# Tuning a minibinder against an acyl-homoserine-lactone synthase

The target is an acyl-homoserine-lactone synthase from Burkholderia.

Target sequence: MPLELRDELGAFRYDVFVRRLGWSLPDVKENETMEWDHFDGENTIQVVERTSNGPVCGCARLMPTTAPYLLRELLPRSSELDFPSSPTVWELSRFAGSGMQLFPYVMAVAALLGATRIIGVATQAIARLYRRFGLDLQYEGSHPQTATSPFVACSIALTAVAFANLGTDLDSLRSSITLYRSLTSNVPGSLRSVPRAPHSTAEMQ

Starting binder sequence: MNAIQRLLSIIFSFAIAGASSDGNEYELELIAPDDDRYIGTITFSDDDKVLSLKLEDEDGNEIIIYFNN

Modelled complex:
């Protein structure tokens, strides 16, 4: 990810999650203007939505469940045994959009990375709402966390039916996705000059 | 064309601060980019078609958007 885009994304995440939603995040100090945590590293995929003139207007974070991820570290250890560790399951966090249909693009990026499901945390109301949209949403763990908890761990299958229920398909979404690669030791430097999509960008960091 | 897609394009322009549901009604606490707050109420039919979205501001002004399926 270009340094300017990275800084812009960090500022956008701060604006949404710290300023507007009021999250108290331990890795963000009082004088910070960007939001990053210890999961934002080489294994993390940042999905970035940009306007045609460049400002960041949406984001999502995808993390492989084969490495440490947010849901597994934040929930009680007794529930940890039910959470996946699979190359076909990716965790979604830090999701925000500007009114573009970013969610199908996040699903598409995960599918292109080899995921068959994405997992995350939602309120029970949001989880039920996603089912009403026609998504195949399953609860993760032995049951919803508790009757007293407003949050549940859940996953959504990334099937052709799921995309169709959102009014789209993977092939049409793919044409709008630009992937950037890190030039680290475990990623080949063969991916050069990846064309920018006019409406969405995904990046390995 | 797709009513759910049209609904998503509206509600995803907000940050969602909270949600609750009762039967076919889903109530969302929505925060606009300028920090204005709204209550969004989504109503579904018994066969899972989205019927309407009501947006209510802090002063009690409301708009109801009806969807064709």
């Amino acid at each position: 990810m270009p340094l300017e885009l990275r800084d812009e994304l960090g500022a956008f995440r701060y604006d949404v999650f710290v300023r507007r939603l009021g999250w108290s995040l331990p890795d963000v100090k009082e004088n910070e203007t960007m939001e990053w945590d210890h999961f934002d590293g080489e294994n993390t995929i940042q999905v970035v939505e940009r306007t045609s003139n460049g400002p960041v207007c949406g984001c999502a974070r995808l993390m492989p469940t084969t490495a440490p991820y947010l849901l597994r570290e934040l929930l009680p250890r007794s529930s940890e045994l039910d959470f996946p560790s699979s190359p076909t399951v990716w965790e979604l966090s830090r999701f925000a959009g500007s009114g573009m249909q970013l969610f199908p693009y996040v699903m598409a990026v995960a599918a292109l990375l080899g995921a068959t499901r994405i997992i995350g945390v939602a309120t029970q109301a949001i989880a039920r709402l996603y089912r009403r949209f026609g998504l195949d949403l399953q609860y993760e763990g032995s049951h919803p966390q508790t009757a007293t908890s407003p949050f549940v761990a859940c996953s959504i299958a990334l099937t052709a039916v799921a995309f169709a229920n959102l009014g789209t398909d993977l092939d049409s979404l793919r044409s709008s996705i630009t992937l950037y690669r890190s030039l680290t030791s475990n990623v080949p430097g063969s991916l050069r000059s990846v064309p920018r999509a006019p409406h969405s960008t995904a990046e390995m960091q | 064309m797709n009513a759910i897609q049209r609904l998503l394009s509206i509600i995803f322009s907000f940050a969602i601060a909270g949600a609750s549901s009762d039967g076919n009604e889903y109530e969302l606490e929505l925060i606009a980019p300028d920090d204005d707050r709204y209550i969004g109420t989504i109503t579904f039919s018994d066969d899972d078609k989205v019927l309407s979205l009501k947006l209510e501001d802090e002063d009690g002004n409301e708009i109801i958007i009806y969807f064709n399926n």

All structures and binding changes described here are a computer model's predictions for each variant, not measurements.

## Helix 1 and the contacts with target arginines

Trial 1 makes the mutation L8M in the binder's first helix, where Leu8 rests against target Phe133. Predicted binding is greatly improved, and the mutation is carried forward. Met8 keeps that contact and also reaches target Phe103, while the nearby binder loop gains contacts with target Gly97, Ser98 and Tyr130. Methionine is longer and more flexible than leucine, which probably lets it fit against both aromatic rings.

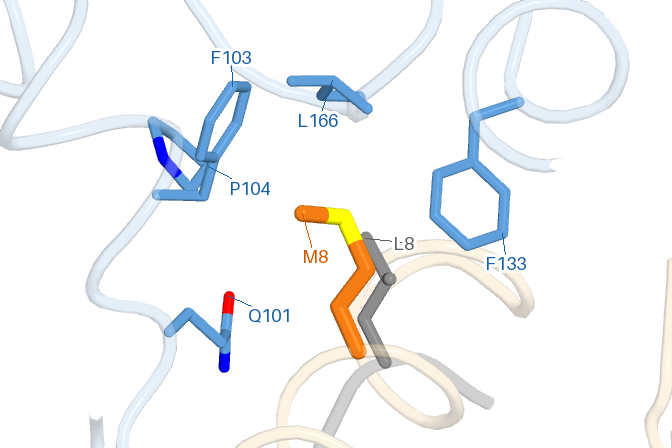
The L8M mutation, with the old side chain in gray, the new one in orange, and target Gln101, Phe103, Pro104, Phe133 and Leu166 in blue. Here and below, any dashes link polar atoms that lie close in one sampled model; a bond that most other predictions lack is treated as absent in the text.

Trial 2 combines I31V and A32L in strand 2. Both original residues hydrogen-bond to target Arg20 through their backbones, and Ile31 also lies against it. The pair sharply reduces predicted binding and is dropped. The local contacts survive, so they do not explain the result. Farther away, binder Gln5 loses touch with target Gln101 and Gly167, suggesting a wider readjustment.

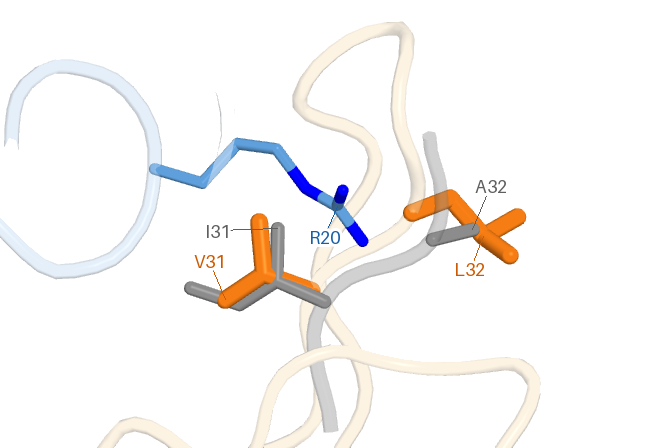
I31V and A32L beside target Arg20.

Trial 3 tries N24D and I65M. Binder Asn24, in a loop, hydrogen-bonds to target Arg132, whereas Ile65 in strand 5 has no lasting contact with the target. Predicted binding is reduced, so neither mutation stays. Asp24 forms a salt bridge with Arg132 and Met65 remains uninvolved, but helix 1 loses contacts with target Gln101 and Phe103. An exposed charge pair competes with water and may offer too little to offset those losses.

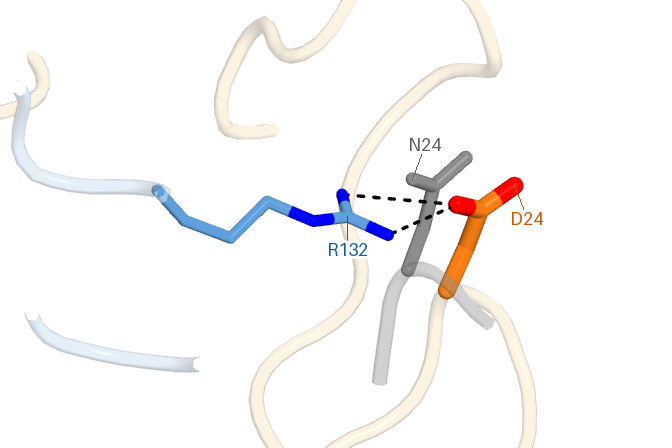
N24D next to target Arg132.

## The target's glycine-rich loop and neighboring hydrophobic patch

Trial 4 introduces F12E and Y26F. In the best design so far, the binder's loop residue Phe12 touches target Phe95 and Tyr130 and shares a backbone hydrogen bond with Gly97. Binder Tyr26, in strand 2, lies across target Arg128, Leu129 and Arg132. Predicted binding improves, and both mutations are kept.

The binder shifts on the target, and Glu12 now hydrogen-bonds to the backbone of target Gly99, Met100 and Gln101, while its own backbone pairs with Ser98. Phe26 keeps the tyrosine's packing partners. A run of backbone NH groups is a good site for a carboxylate, which may outweigh repulsion from nearby target Glu49, although the gain cannot be assigned to either mutation alone.

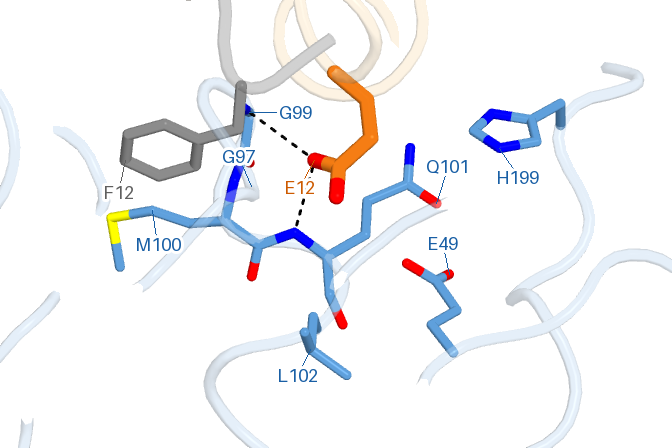
F12E with target Glu49, Gly97, Gly99, Met100, Gln101 and Leu102.

Trial 5 places R6Q and L7N in helix 1. Binder Arg6 has no regular partner on the target, while Leu7 sits against target Phe133. Predicted binding falls steeply, and the variant is set aside. Gln6 stays out of the interface and Asn7 still meets Phe133, but binder Met8 loses that ring. A polar amide is probably a poor substitute for leucine in this hydrophobic cluster, and asparagine also tends to weaken helices.

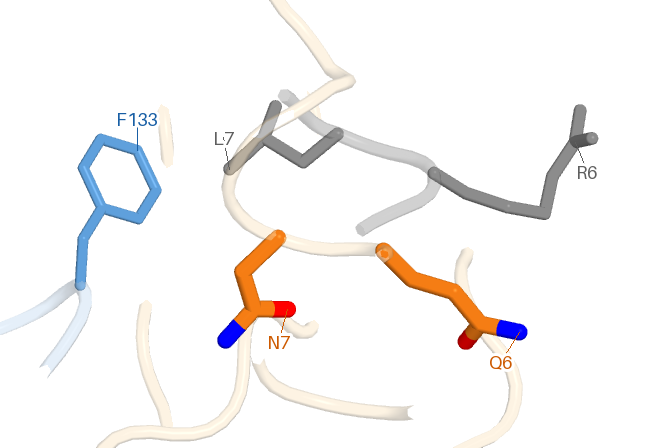
R6Q and L7N near target Phe133, with the old binder laid onto the new pose.

Trial 6 pairs I16L with N24E. Binder Ile16, in strand 1, contacts target Ser98 and Ile126, and Asn24 has its hydrogen bond to target Arg132. The result is reduced predicted binding, and both are discarded. Leu16 retains only Ile126, Glu24 forms a salt bridge with Arg132, and binder Ser13 loses its backbone bond to target Arg20. Isoleucine's branching may suit the strand better, and once again an added salt bridge at position 24 fails to lift the variant.

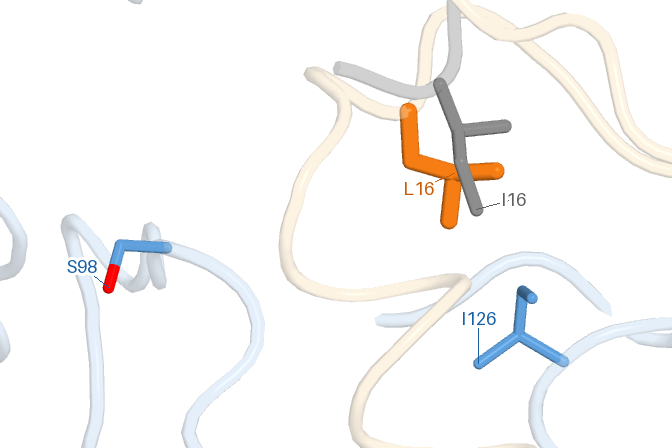
I16L with target Ser98 and Ile126.

Trial 7 makes L7W and I42Q. Binder Leu7 leans on target Phe133, and Ile42, in strand 3, on target Leu129. Predicted binding is greatly reduced, and neither is adopted. The model cannot place this variant reliably, so there are no new contacts to interpret. Tryptophan may crowd the helix's contact surface, or glutamine may bury a polar group without a partner.

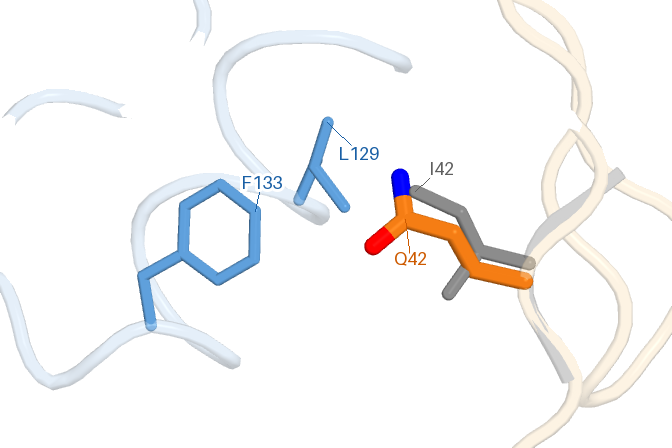
I42Q near target Leu129 and Phe133, with the variant laid onto the earlier design's pose.

Trial 8 tests S13N with F44W. The backbone of binder Ser13, in a loop, bonds to target Arg20, while Phe44 in strand 3 covers target Leu129 and Arg132. A large reduction in predicted binding rules the pair out. No trustworthy arrangement of the complex emerges. The larger ring may not fit at position 44, though asparagine could also disturb the loop.

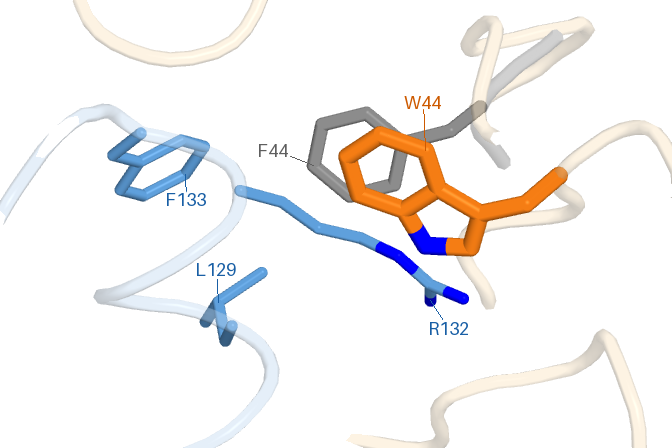
F44W with target Leu129, Arg132 and Phe133.

Trial 9 brings in S9Q and E12D. Binder Ser9, in helix 1, only grazes target Gln101, and Glu12 holds the target backbone from Ser98 to Gln101. Predicted binding is improved, so both join L8M and Y26F in the best design so far.

Gln9 now lies against Gln101. Asp12, still near target Glu49, keeps the hydrogen bonds to the Met100 and Gln101 backbone and pairs its own backbone with Gly99. Binder Phe14 takes over the pairing with target Ser98, and binder Ile11 meets Met100. The shorter acid may let the two loops align more closely while the longer glutamine bridges a gap, but their effects are not separated here.

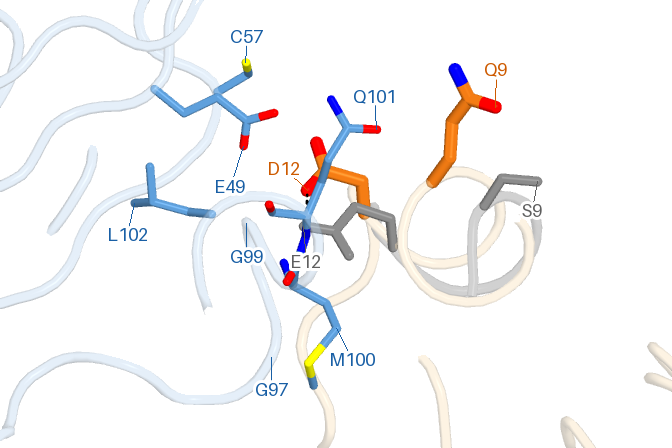
S9Q and E12D among target Glu49, Cys57, Gly97, Gly99, Met100, Gln101 and Leu102.

## Contacts around target Arg20, Ile126 and Phe133

Trial 10 makes the single mutation P33Q. Binder Pro33, in a loop, rests on target Arg20 and makes a backbone hydrogen bond to Arg19. Predicted binding drops sharply, so proline stays. Gln33 preserves the hydrogen bond but loses the packing, and binder Asp12 and Ile16 lose bonds to the target's glycine-rich loop. Proline's rigid ring probably both supplies a contact surface and holds the binder in a shape that supports those other bonds.

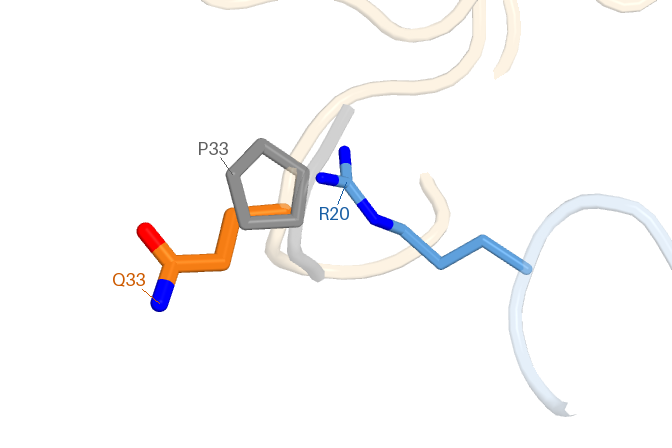
P33Q beside target Arg20.

Trial 11 combines A19P and D48M. Binder Ala19, in strand 1, touches target Ile126, and the loop residue Asp48 forms a salt bridge with target Arg132. Predicted binding is much reduced, and the pair is rejected. The binder's position becomes too uncertain to read contacts from. Proline lacks a backbone NH and could distort the strand, while methionine cannot form the salt bridge, so either may be responsible.

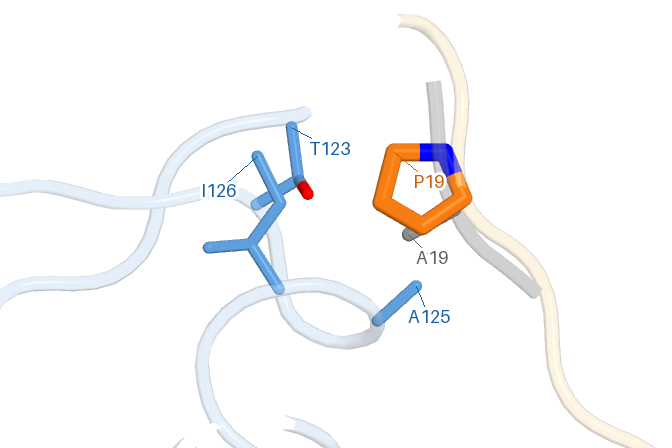
A19P with target Thr123, Ala125 and Ile126.

Trial 12 applies M8L and F44Y. Binder Met8 now nestles against target Met100, Pro104 and Phe133, and Phe44 against target Leu129, Arg132 and Phe133. Together the mutations strongly reduce predicted binding, and neither is retained. The model finds no dependable placement. Trial 1 already favored methionine over leucine, so the reversal likely contributes, and tyrosine's hydroxyl may add a cost in a largely nonpolar spot.

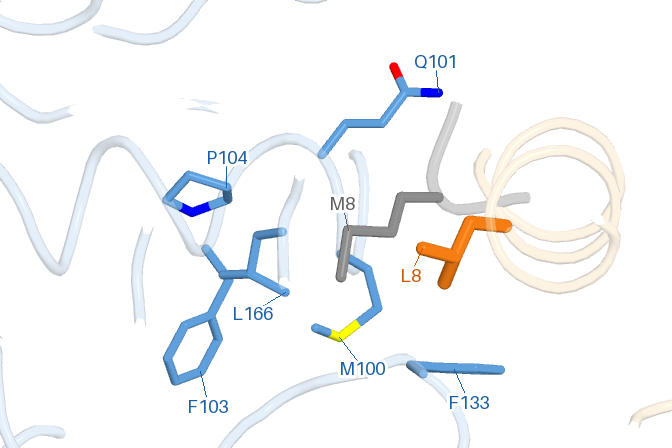
M8L among target Met100, Gln101, Phe103, Pro104, Phe133 and Leu166.

Trial 13 joins A19G to N24D, altering the binder residues that touch target Ile126 and hydrogen-bond to target Arg132, respectively. Predicted binding is far lower than for the best design so far, which stands. Gly19 loses Ile126 and merely brushes target Ala125, Asp24 makes its salt bridge, and binder Phe14 and Ile16 lose their backbone pairing with the target. Glycine removes a packing methyl group and probably loosens the strand, though Asp24 may share the blame.

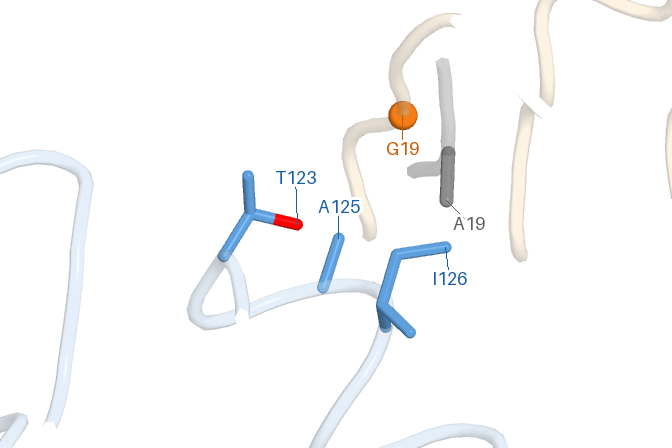
A19G with target Thr123, Ala125 and Ile126.

## Strand 1 and the loop leading into it

Trial 14 introduces D12H and A17W. Binder Asp12 hydrogen-bonds to the target backbone from Gly99 to Gln101, while Ala17 in strand 1 scarcely reaches target Leu21. Predicted binding is greatly reduced, and both are left behind. The binder shifts, with Trp17 against Leu21 and His12 engaging only Gln101. Losing the carboxylate's hydrogen bonds is a plausible cause, as is displacement by the bulky tryptophan.

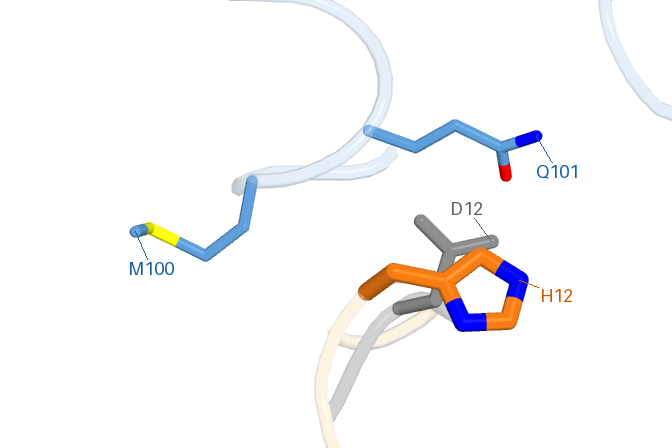
D12H near target Met100 and Gln101, with the old binder laid onto the new pose.

Trial 15 tries Q9H and S21D. Binder Gln9 lies along target Gln101, and Ser21 in strand 1 hydrogen-bonds to target Arg128. The variant shows a large loss of predicted binding and is not kept. Asp21 gains a salt bridge to Arg128 and contacts target Ala125, but His9 hardly meets Gln101, and binder Asp12 loses its backbone bond to target Gly99. The weakened contacts around that loop may matter more than the new charge pair.

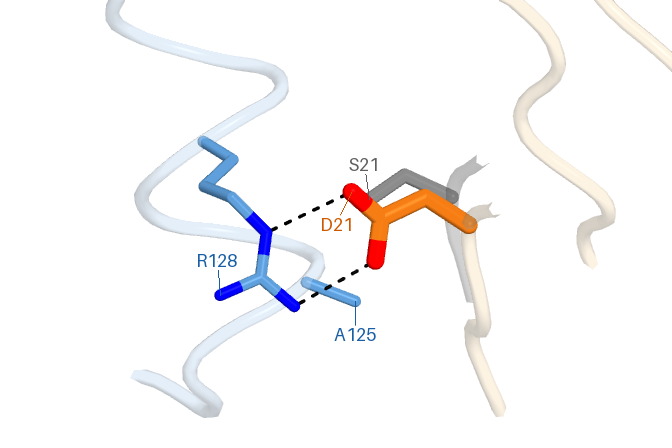
S21D beside target Ala125 and Arg128.

Trial 16 makes A15E alone, at a strand 1 position where alanine touches target Leu21. Predicted binding is sharply reduced, so alanine remains. Glu15 trades Leu21 for target Val16 and Arg20 and hydrogen-bonds to the Gly97 backbone. Meanwhile, helix 1 loses contacts with target Met100, Gln101 and Gly167. Accommodating a long, charged side chain here seems to cost more elsewhere than it gains locally.

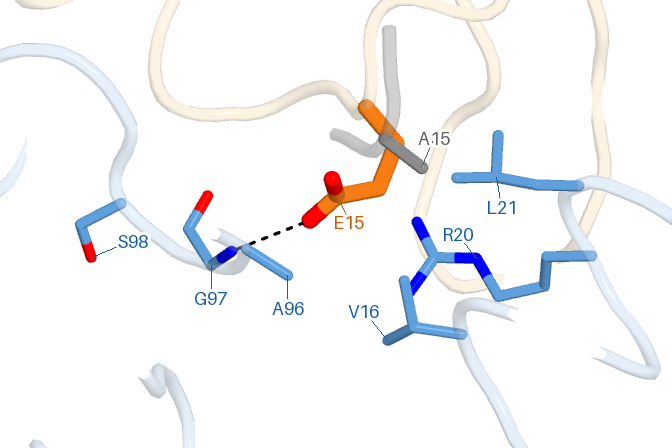
A15E among target Val16, Arg20, Leu21, Ala96, Gly97 and Ser98.

Trial 17 tests S21A, removing the hydroxyl from the binder serine that hydrogen-bonds to target Arg128. Predicted binding is essentially unchanged, and the design keeps serine. Ala21 makes only glancing contact with target Ala125 and Arg128. The hydrogen bond therefore appears to contribute little, perhaps because water readily replaces it.

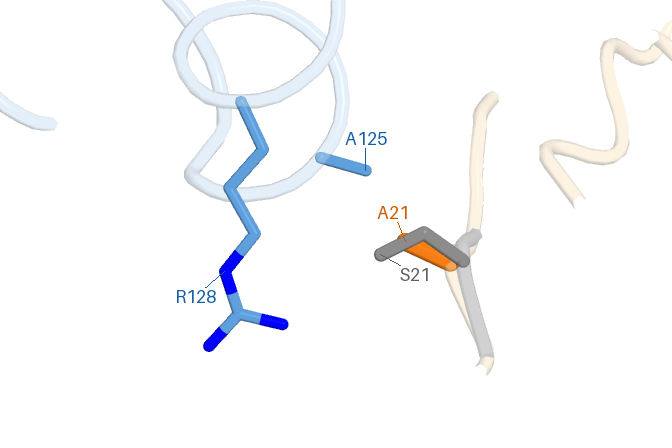
S21A beside target Ala125 and Arg128.

## The whole interface

The best design overall is the one from trial 9, which differs from the start by L8M, S9Q, F12D and Y26F. Its predicted binding is greatly improved over the starting design, and its interface is modelled with confidence.

Final binder sequence: MNAIQRLMQIIDSFAIAGASSDGNEFELELIAPDDDRYIGTITFSDDDKVLSLKLEDEDGNEIIIYFNN

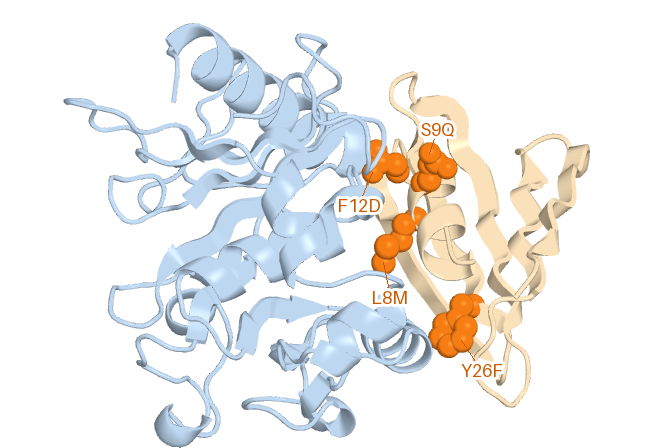
The final complex, with the target in pale blue, the binder in pale orange and the side chains that differ from the start as orange spheres.

The predictions favor a binder that covers the target's hydrophobic surface around Met100, Leu129 and Phe133 with well-fitted nonpolar side chains. Methionine at binder position 8 has the clearest support, because it was tested alone. Binder Ile4, Leu7, Ile11, Phe26, Ile42 and Phe44 complete this surface, and variants that add bulk or polarity at positions 7, 42 or 44 fare poorly, always alongside a second mutation.

They also favor hydrogen bonds to the target backbone from Ala96 to Gln101. The preferred arrangement has an acid at binder position 12, best as aspartate accompanied by Gln9, with backbone pairing through positions 14 and 16. Small alanines at binder positions 15 and 19 suit target Leu21 and Ile126, and a rigid proline at 33 suits target Arg20.

The changes to avoid, on these predictions, are a long acid at binder position 15, glutamine in place of Pro33 and, less certainly, glycine or proline at 19. Binder Asp35 and Asp48 retain salt bridges to target Arg19 and Arg132, but no variant with an extra acid at 21 or 24 comes out ahead. Neutral residues suffice there, and a new contact appears worthwhile only if the hydrophobic packing and backbone bonds hold up around it.